# Stepwise changes to a minibinder against a yeast lipoate-protein ligase

The target was the BPL/LPL catalytic domain of putative lipoate-protein ligase A from Saccharomyces cerevisiae.

Target sequence: GPDNCRLLFYINDRCAVIGKNQNLWQEVDLAKLKSKNFELLRRFSGGGTVLHDLGNVNYSYLTSREKFETKFFNKMIIKWLNSLNPELRLDLNERGDIIQDGFKISGSAYKIAGGKAYHHATMLLNADLEQFSGLLEPSLPNNMEWESSGVHSVKSKIKNVGIITPNQFIAVVSERFQKTFKVDG

Starting 77-residue minibinder: DDDDELVADVELELRDLDGDDPERARLRVTGDSDITVDELIAQVLEAIAELLPGYVGPVTISANDGTTRTFEREILQ

In silico complex, binder last:
């Protein structure tokens, strides 16, 4: 359509995804990742480290640099989901994260390249959060410390939305996106 | 004011996940006043094996007593 915007969804099984400018040895416990069979990936956008499994849906909103506003798409997500199920009571914090009951359920990263802007985000719907425990808390003996110049993750309390499945999330957001932006497919 | 603690800087070559360019990581280690440099080095190598399982790159250790040692990949296995 005339807006030339795109929406992509994807789901990853157990992995840790570090941001472009992070030092992996400072953000993840490599021994625990290996023992729990988590893959380790680096993305090309900035921001902090996130954990994924099949209960997390990732979405990427692409638009022109001129039209891009960092909070715009998450506001649409919140509007669409709250209208479908008002008991969700989703909200947006000052950072542009989606929150529920004070807990972060969606984190965002952004990239501007070649006249395009990308908003990449996670949505925690039904992830196995107990399997995530300790994976982003690398430990060092008390007499050791890393010298760091990388970007550190901002820690937040997280939870699952819980009453919307990944497939339901994708279906609702896809339908509302197509209606709103009148895009082909 | 008597600073006789042994301090070492440890340099590692950590590869990015895609393996294109290694990044140099630095670890600062403080030993107590009774530790020898050889004991500190052993502590460092043991910690690296636990922190970075499968690490096979060089380990360069530079202590504040003037000691500098480089350990190659096979020593860490």
């Amino acid at each position: 359509g005339p807006d030339n915007c795109r929406l992509l969804f994807y789901i990853n099984d157990r992995c840790a995804v570090i941001g472009k400018n992070q030092n992996l040895w400072q953000e993840v416990d490599l021994a625990k990742l290996k023992s729990k069979n988590f893959e380790l990936l680096r993305r090309f956008s900035g921001g902090g480290t996130v954990l994924h499994d099949l209960g997390n849906v990732n979405y990427s909103y692409l638009t022109s640099r001129e039209k891009f506003e960092t909070k715009f798409f998450n506001k649409m997500i919140i509007k669409w989901l709250n209208s479908l199920n008002p008991e969700l009571r989703l909200d947006l914090n000052e950072r542009g994260d989606i929150i529920q009951d004070g807990f972060k359920i969606s984190g965002s990263a952004y990239k501007i390249a070649g006249g395009k802007a990308y908003h990449h985000a996670t949505m925690l719907l039904n992830a196995d959060l107990e399997q995530f425990s300790g994976l982003l808390e690398p430990s060092l003996p008390n007499n050791m410390e890393w010298e760091s110049s990388g970007v550190h993750s901002v820690k937040s309390k997280i939870k699952n939305v819980g009453i919307i499945t990944p497939n339901q999330f994708i279906a609702v957001v896809s339908e509302r996106f197509q209606k709103t932006f009148k895009v082909d497919g | 004011d008597d600073d006789d603690e042994l301090v070492a800087d440890v340099e590692l070559e950590l590869r990015d996940l895609d393996g294109d360019d290694p990044e140099r990581a630095r670890l600062r280690v403080t030993g107590d006043s009774d530790i020898t440099v050889d004991e500190l080095i052993a502590q460092v190598l043991e910690a690296i094996a636990e922190l970075l399982p499968g690490y096979v790159g060089p380990v360069t250790i530079s202590a504040n007593d003037g000691t500098t040692r480089t350990f190659e990949r096979e020593i860490l296995q």

All structures here were modeled, and every binding effect is a prediction drawn from them rather than a measurement.

## The paired strand and the loop before it

Step 1. R26M and L27V left the binder's predicted hold on the target looser than that of the starting design, which remained the reference, the best design so far. Binder R26 had shared backbone hydrogen bonding with target E147, while binder L27 lay against target L140, M144, E145 and W146. The variant could not be placed reliably. Valine may have been too short for that largely hydrophobic patch, though neither change was tested alone.

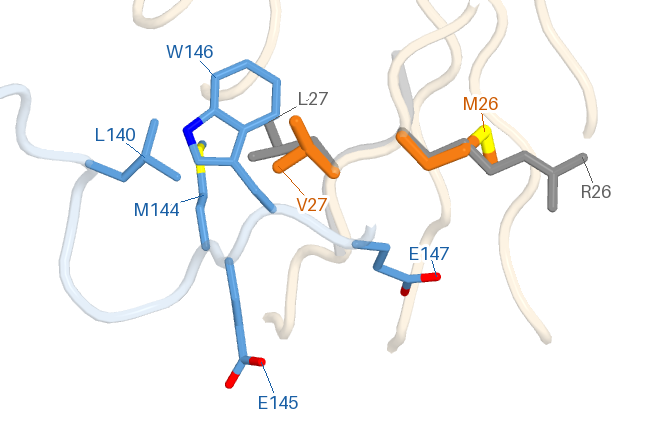
L27V and R26M beside target L140, M144, E145, W146 and E147, with old side chains gray, new ones orange and target residues blue. Only one of the repeated predictions is pictured each time, with dashes for its possible hydrogen bonds; the description keeps to bonds found in a majority of the models.

Step 2. With D18I, G19T, D20G and P58T, predicted recognition of the target continued about unaltered, and the reference stayed. None of these positions touched the target consistently, before or after. Binder D16 lost its salt bridge to target R42 while binder L12 reached target W25, so losses and gains nearby may have balanced.

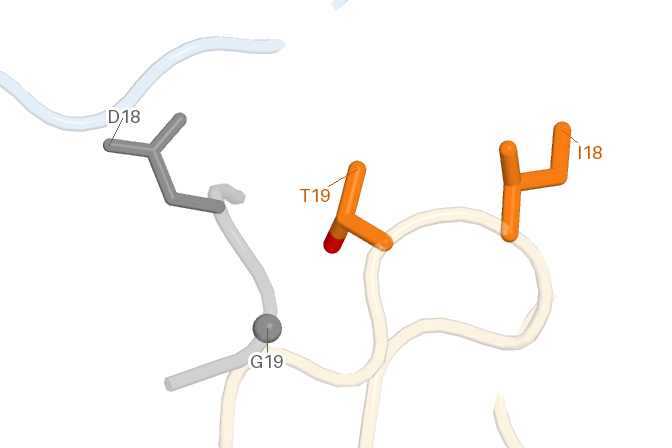
D18I and G19T, with the old binder laid onto the new pose and no target residue close enough to draw.

Step 3. The L17A, G19D, I41V and I48V variant was predicted to bind less tightly than the reference and was dropped. Of these binder residues, only L17 had engaged the target, at L24, L40, L41 and R42. No dependable complex emerged afterward. Alanine plausibly gave up that contact, although the smaller side chains at 41 and 48 could also have unsettled the binder's helix.

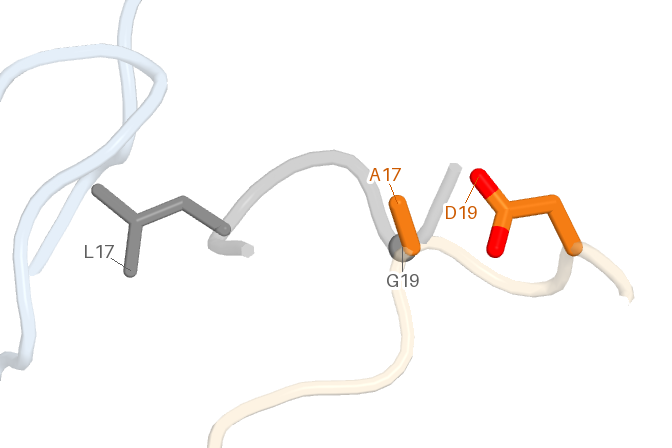
L17A and G19D, with the old binder overlaid on the new pose and no target residue in range.

Step 4. L14A, L17R, I48V and I75L loosened the modeled hold, so the reference stood. Binder L14 had rested on target W25 and binder L17 on the leucine-rich patch by target R42; the variant's placement was uncertain. Arginine would seem ill suited to a greasy surface beside another arginine, but the shortened residue 14 and the recurring I48V were also possible causes.

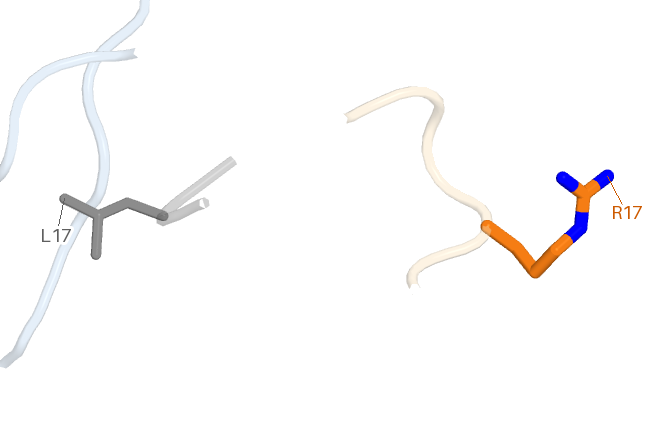
L17R, with the old binder superimposed on the new pose and no target residue near enough to show.

## The surfaces around target L140 and W25

Step 5. After D18I, G19T and L51I, recognition was predicted to remain much the same, and none was kept. Isoleucine at binder position 51 preserved leucine's contact with target L140. Binder I18 reached target R42, R43 and F44, but its neighbor L17 let go of target L41 and R42, suggesting that the loop had merely traded contacts.

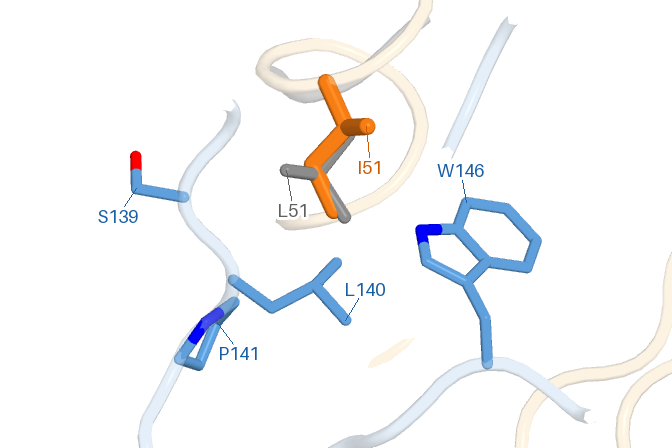
L51I beside target S139, L140, P141 and W146.

Step 6. The L14Y, D18I and S33A variant was computed to bind about as tightly as the reference, which stayed. Binder Y14 kept target W25 and added L24, binder I18 again met target R42 to F44, and position 33 remained out of contact. Binder L17 lost target R42. The broader contact brought no clear predicted benefit.

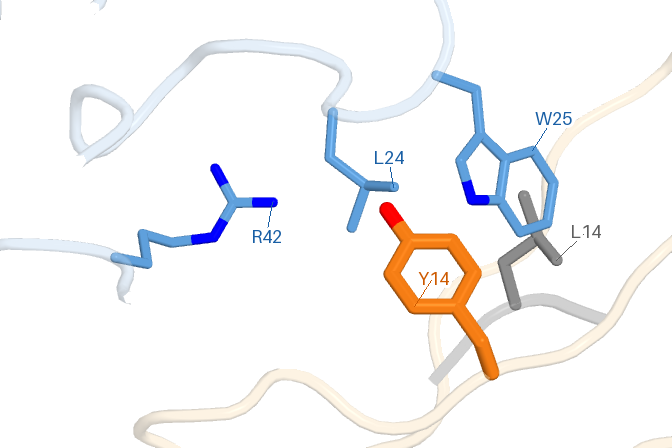
L14Y beside target L24, W25 and R42.

Step 7. L14Y and D20E left the predicted hold about as it was and were not retained. Still against target W25, the tyrosine now hydrogen-bonded to target N23, while binder position 20 stayed free. The loss of the salt bridge from binder D16 to target R42 may have offset the new bond.

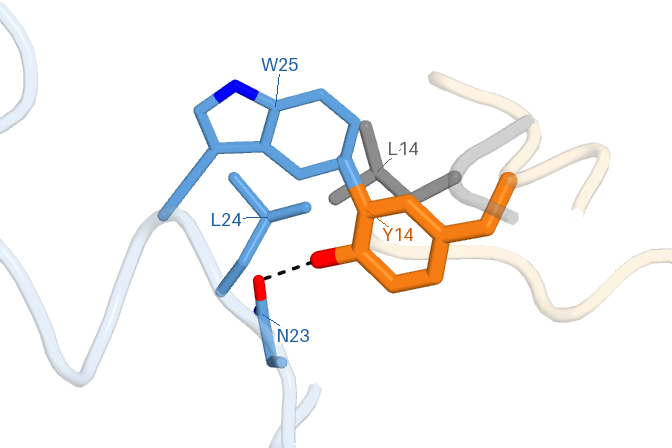
L14Y near target N23, L24 and W25, with the old binder laid onto the new pose.

Step 8. With L27F and T30S, predicted recognition deteriorated, and the reference was unchanged. Binder L27 had covered target L140 and M144 to W146, and binder T30 had bonded through its backbone to target N143. The variant found no trustworthy position. Since serine offers the same backbone groups, the bulk of phenylalanine seemed the likelier cause.

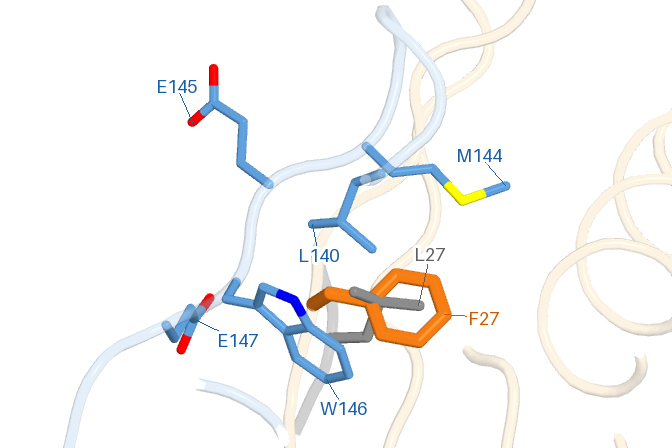
L27F among target L140, M144, E145, W146 and E147.

Step 9. The L14Y, D18I, E23M and L40F variant was predicted to bind more tightly and became the reference. The binder shifted on the target. Its residue 23, now methionine, moved from target W25 to R42; binder Y14 stayed on W25, binder I18 grazed R42, and binder F40 made no lasting contact.

Binder R26 gained backbone pairing with target S148 and binder L52 reached target W25, while binder A25 and A47 lost target W25 and M144, respectively. L14Y and D18I had appeared together in step 6 without benefit, which pointed toward E23M, L40F or the combination.

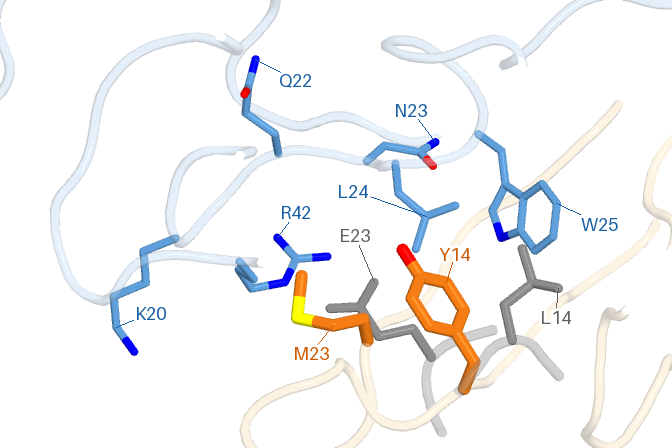
L14Y and E23M beside target K20, Q22, N23, L24, W25 and R42.

Step 10. L27Y, L51F and L52F left the predicted hold far looser than the new reference's and were discarded. Binder L27 had contacted the target strand around M144 to W146, binder L51 had met target P141 and M144, and binder L52 had met target W25. No credible arrangement was found with the aromatic rings, which may have overfilled spaces that suited leucine.

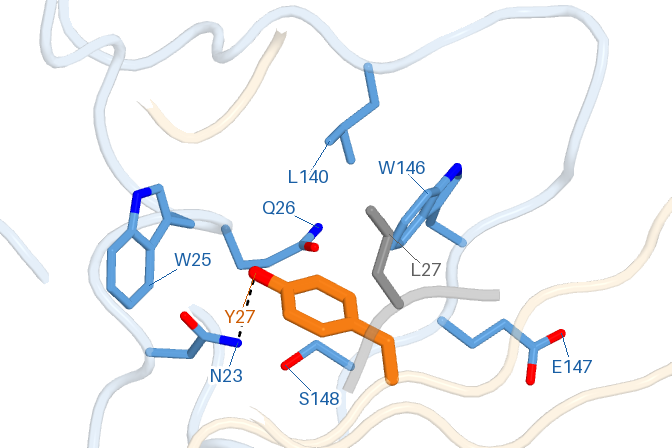
L27Y with target residues including W25, L140, W146 and E147.

Step 11. With D9S, Y55F and Q77L, modeled recognition continued essentially unaltered, and the reference remained. Serine removed a negative charge close to target E147, binder F55 lay on target W25 as the tyrosine had, and position 77 stayed clear. Binder L12 exchanged target W146 for W25, and binder L27 lost target L140, possibly cancelling any electrostatic relief.

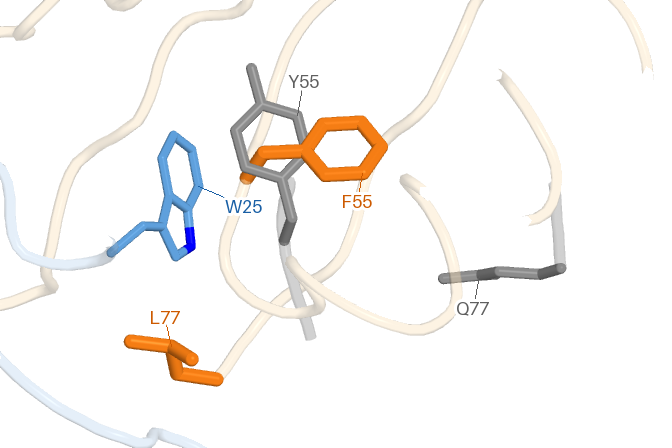
Y55F and Q77L, with target W25 drawn.

Step 12. The Y14F, R26H and Y55M variant probably bound less tightly in the prediction and was set aside. Binder F14 spread from target W25 onto Q22, N23 and L24, binder H26 kept the backbone pairing with target E147 and S148, and binder M55 still touched W25. Binder L12 and L27 lost target W146 and L140, but had done so in step 11 without a net cost, so the contacts offered no clear explanation.

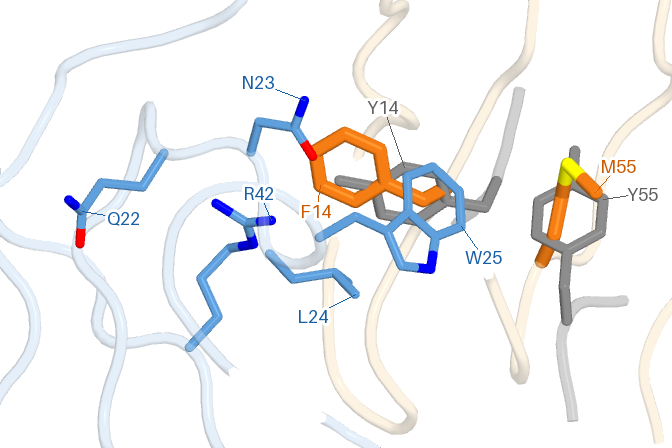
Y14F and Y55M beside target Q22, N23, L24, W25 and R42.

## The loop facing target R42 and K20

Step 13. L17I, I18N and L76A left the expected hold roughly as it was, and none was carried forward. Binder I17 kept target L41 and added L40, binder N18 only brushed the surface as isoleucine had, and position 76 made no contact. Set against alanine and arginine earlier, this suggested that position 17 accepted a similarly sized hydrophobic residue.

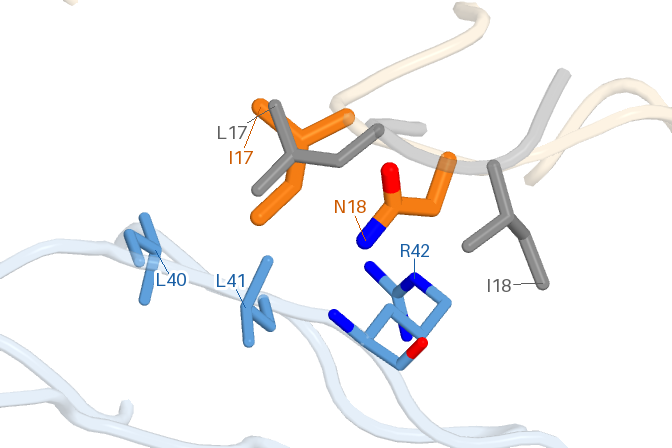
L17I and I18N beside target L40, L41 and R42.

Step 14. With D20G, E46D and R73L, predicted recognition improved, and this variant became the reference. Glycine gave up the salt bridge from binder D20 to target K20, and positions 46 and 73 stayed off the target. Elsewhere, the backbone of binder P53 gained a hydrogen bond to target W25, while binder D16 and L27 lost packing against target R42 and L140. An indirect effect on the binder's shape or seating was possible, but the contacts did not settle the cause, and D20G had been part of a neutral set in step 2.

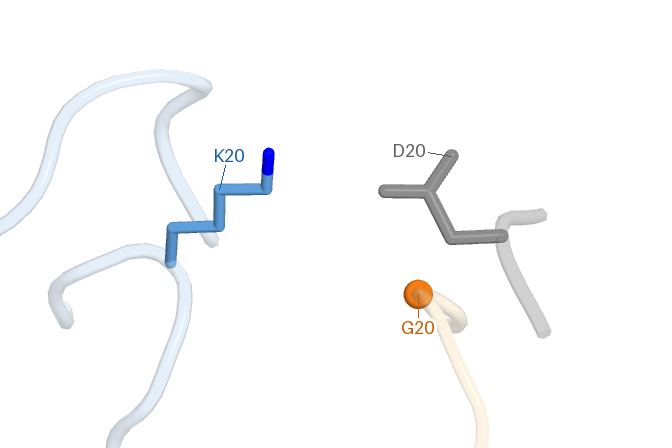
D20G beside target K20.

## The target strand and the binder helix beside it

Step 15. The R24Y, R28N and T30N variant was predicted to bind about as tightly as the reference and was not adopted. Binder position 24 still skimmed target S148 and S149. Binder N28 replaced a salt bridge to target E147 with a hydrogen bond, and binder positions 28 and 30 kept their backbone pairing with target E145 and N143. The backbone apparently mattered more here than the side chains.

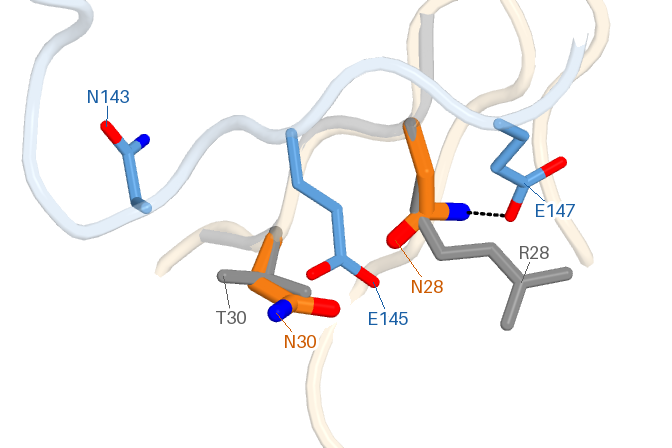
R28N and T30N opposite target N143, E145 and E147.

Step 16. I18N, M23Q, L51V and P58T left the computed hold about the same, so the reference stayed. Binder N18 made lighter contact than isoleucine, binder Q23 lay against target R42 where methionine had met target N21, and position 58 remained free. Binder V51 kept target P141 and exchanged M144 for L140. As in step 5, position 51 seemed to tolerate another branched aliphatic residue.

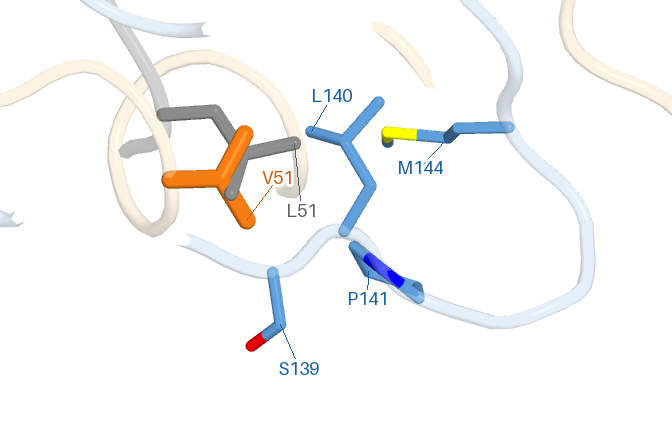
L51V beside target S139, L140, P141 and M144.

Step 17. With D9S and E74D, predicted recognition improved slightly, and both changes entered the reference. Binder D9 had sat near the like-charged target E147, whereas serine made no persistent contact. Position 74 stayed away from the target, and binder R26 settled against target S148. Relief of repulsion was a reasonable inference, though a modest one, since D9S was never isolated and its set in step 11 was neutral.

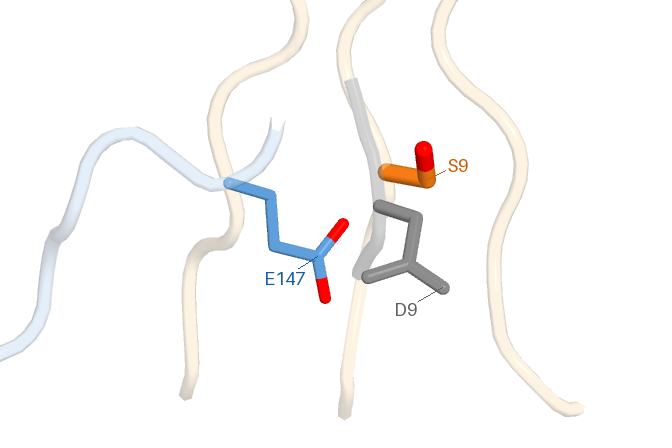
D9S near target E147.

## The binder residues around target W25 and L30

Step 18. The L52M and P53L variant was predicted to bind less tightly than the reference and was rejected. Binder M52 still touched target W25 and W146, and binder L53 kept both the backbone hydrogen bond to W25 and the contact with target L30. The contacts therefore did not explain the decline; proline's rigidity may have helped shape this loop.

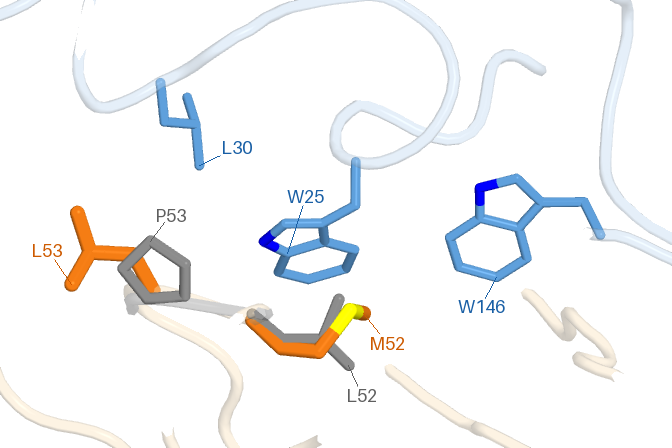
L52M and P53L beside target W25, L30 and W146.

Step 19. Y14V, M23S and P53F left the predicted hold looser, and the reference stood. Binder V14 kept target W25 and added N23, and binder F53 preserved proline's contacts, but binder S23 no longer reached target N21 or R42. Binder L12 also lost target W146, and binder L51 slid from target P141 and M144 to L140. The shorter side chains or the renewed loss of proline could have been responsible.

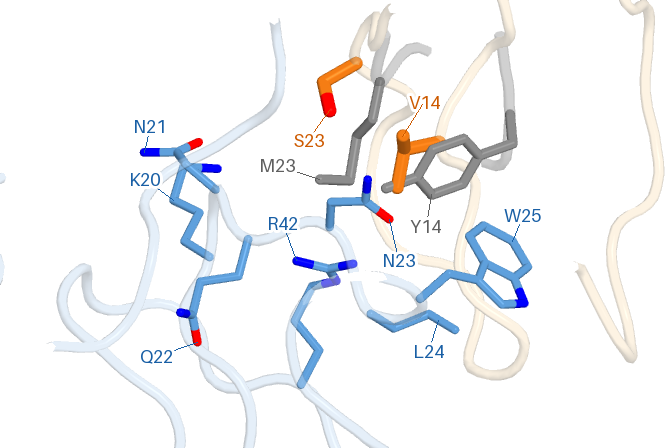
Y14V and M23S beside target K20 through W25 and R42.

## The interface as a whole

The best design overall came from step 17 and carried D9S, L14Y, D18I, D20G, E23M, L40F, E46D, R73L and E74D. It was predicted to bind far better than the start, with moderate confidence in the modeled interface.

Final sequence: DDDDELVASVELEYRDLIGGDPMRARLRVTGDSDITVDEFIAQVLDAIAELLPGYVGPVTISANDGTTRTFELDILQ

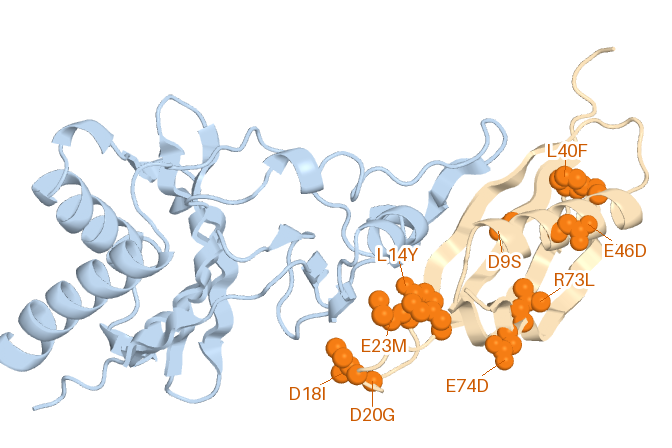
The whole final complex, with the target pale blue, the binder pale orange and side chains that differ from the start as orange spheres.

The predictions favored a binder strand, residues 26 to 30, whose backbone paired with target N143, E145, E147 and S148. Side chains at binder 28 and 30 could vary, while binder L12, A25, L27 and V29 supplied a hydrophobic face for target M144 and W146. Leucine looked best at binder 27, and leucine, isoleucine or valine served at binder 51.

Around target W25, they favored tyrosine at binder 14, leucine at 52, proline at 53 and an aromatic ring at 55. Near target R42, the best design presented binder D16 for a salt bridge, I18 for packing and a long uncharged side chain at 23, where glutamine also served. A sizable aliphatic residue at binder 17 appeared useful, as perhaps did a neutral one at binder 9, near target E147.

The predictions disfavored variants with valine or an aromatic residue at binder 27, phenylalanines at 51 and 52, alanine or arginine at 17, short side chains at 14 and 23, or no proline at 53. Each of these came with other changes, so they are patterns to avoid rather than separately established causes.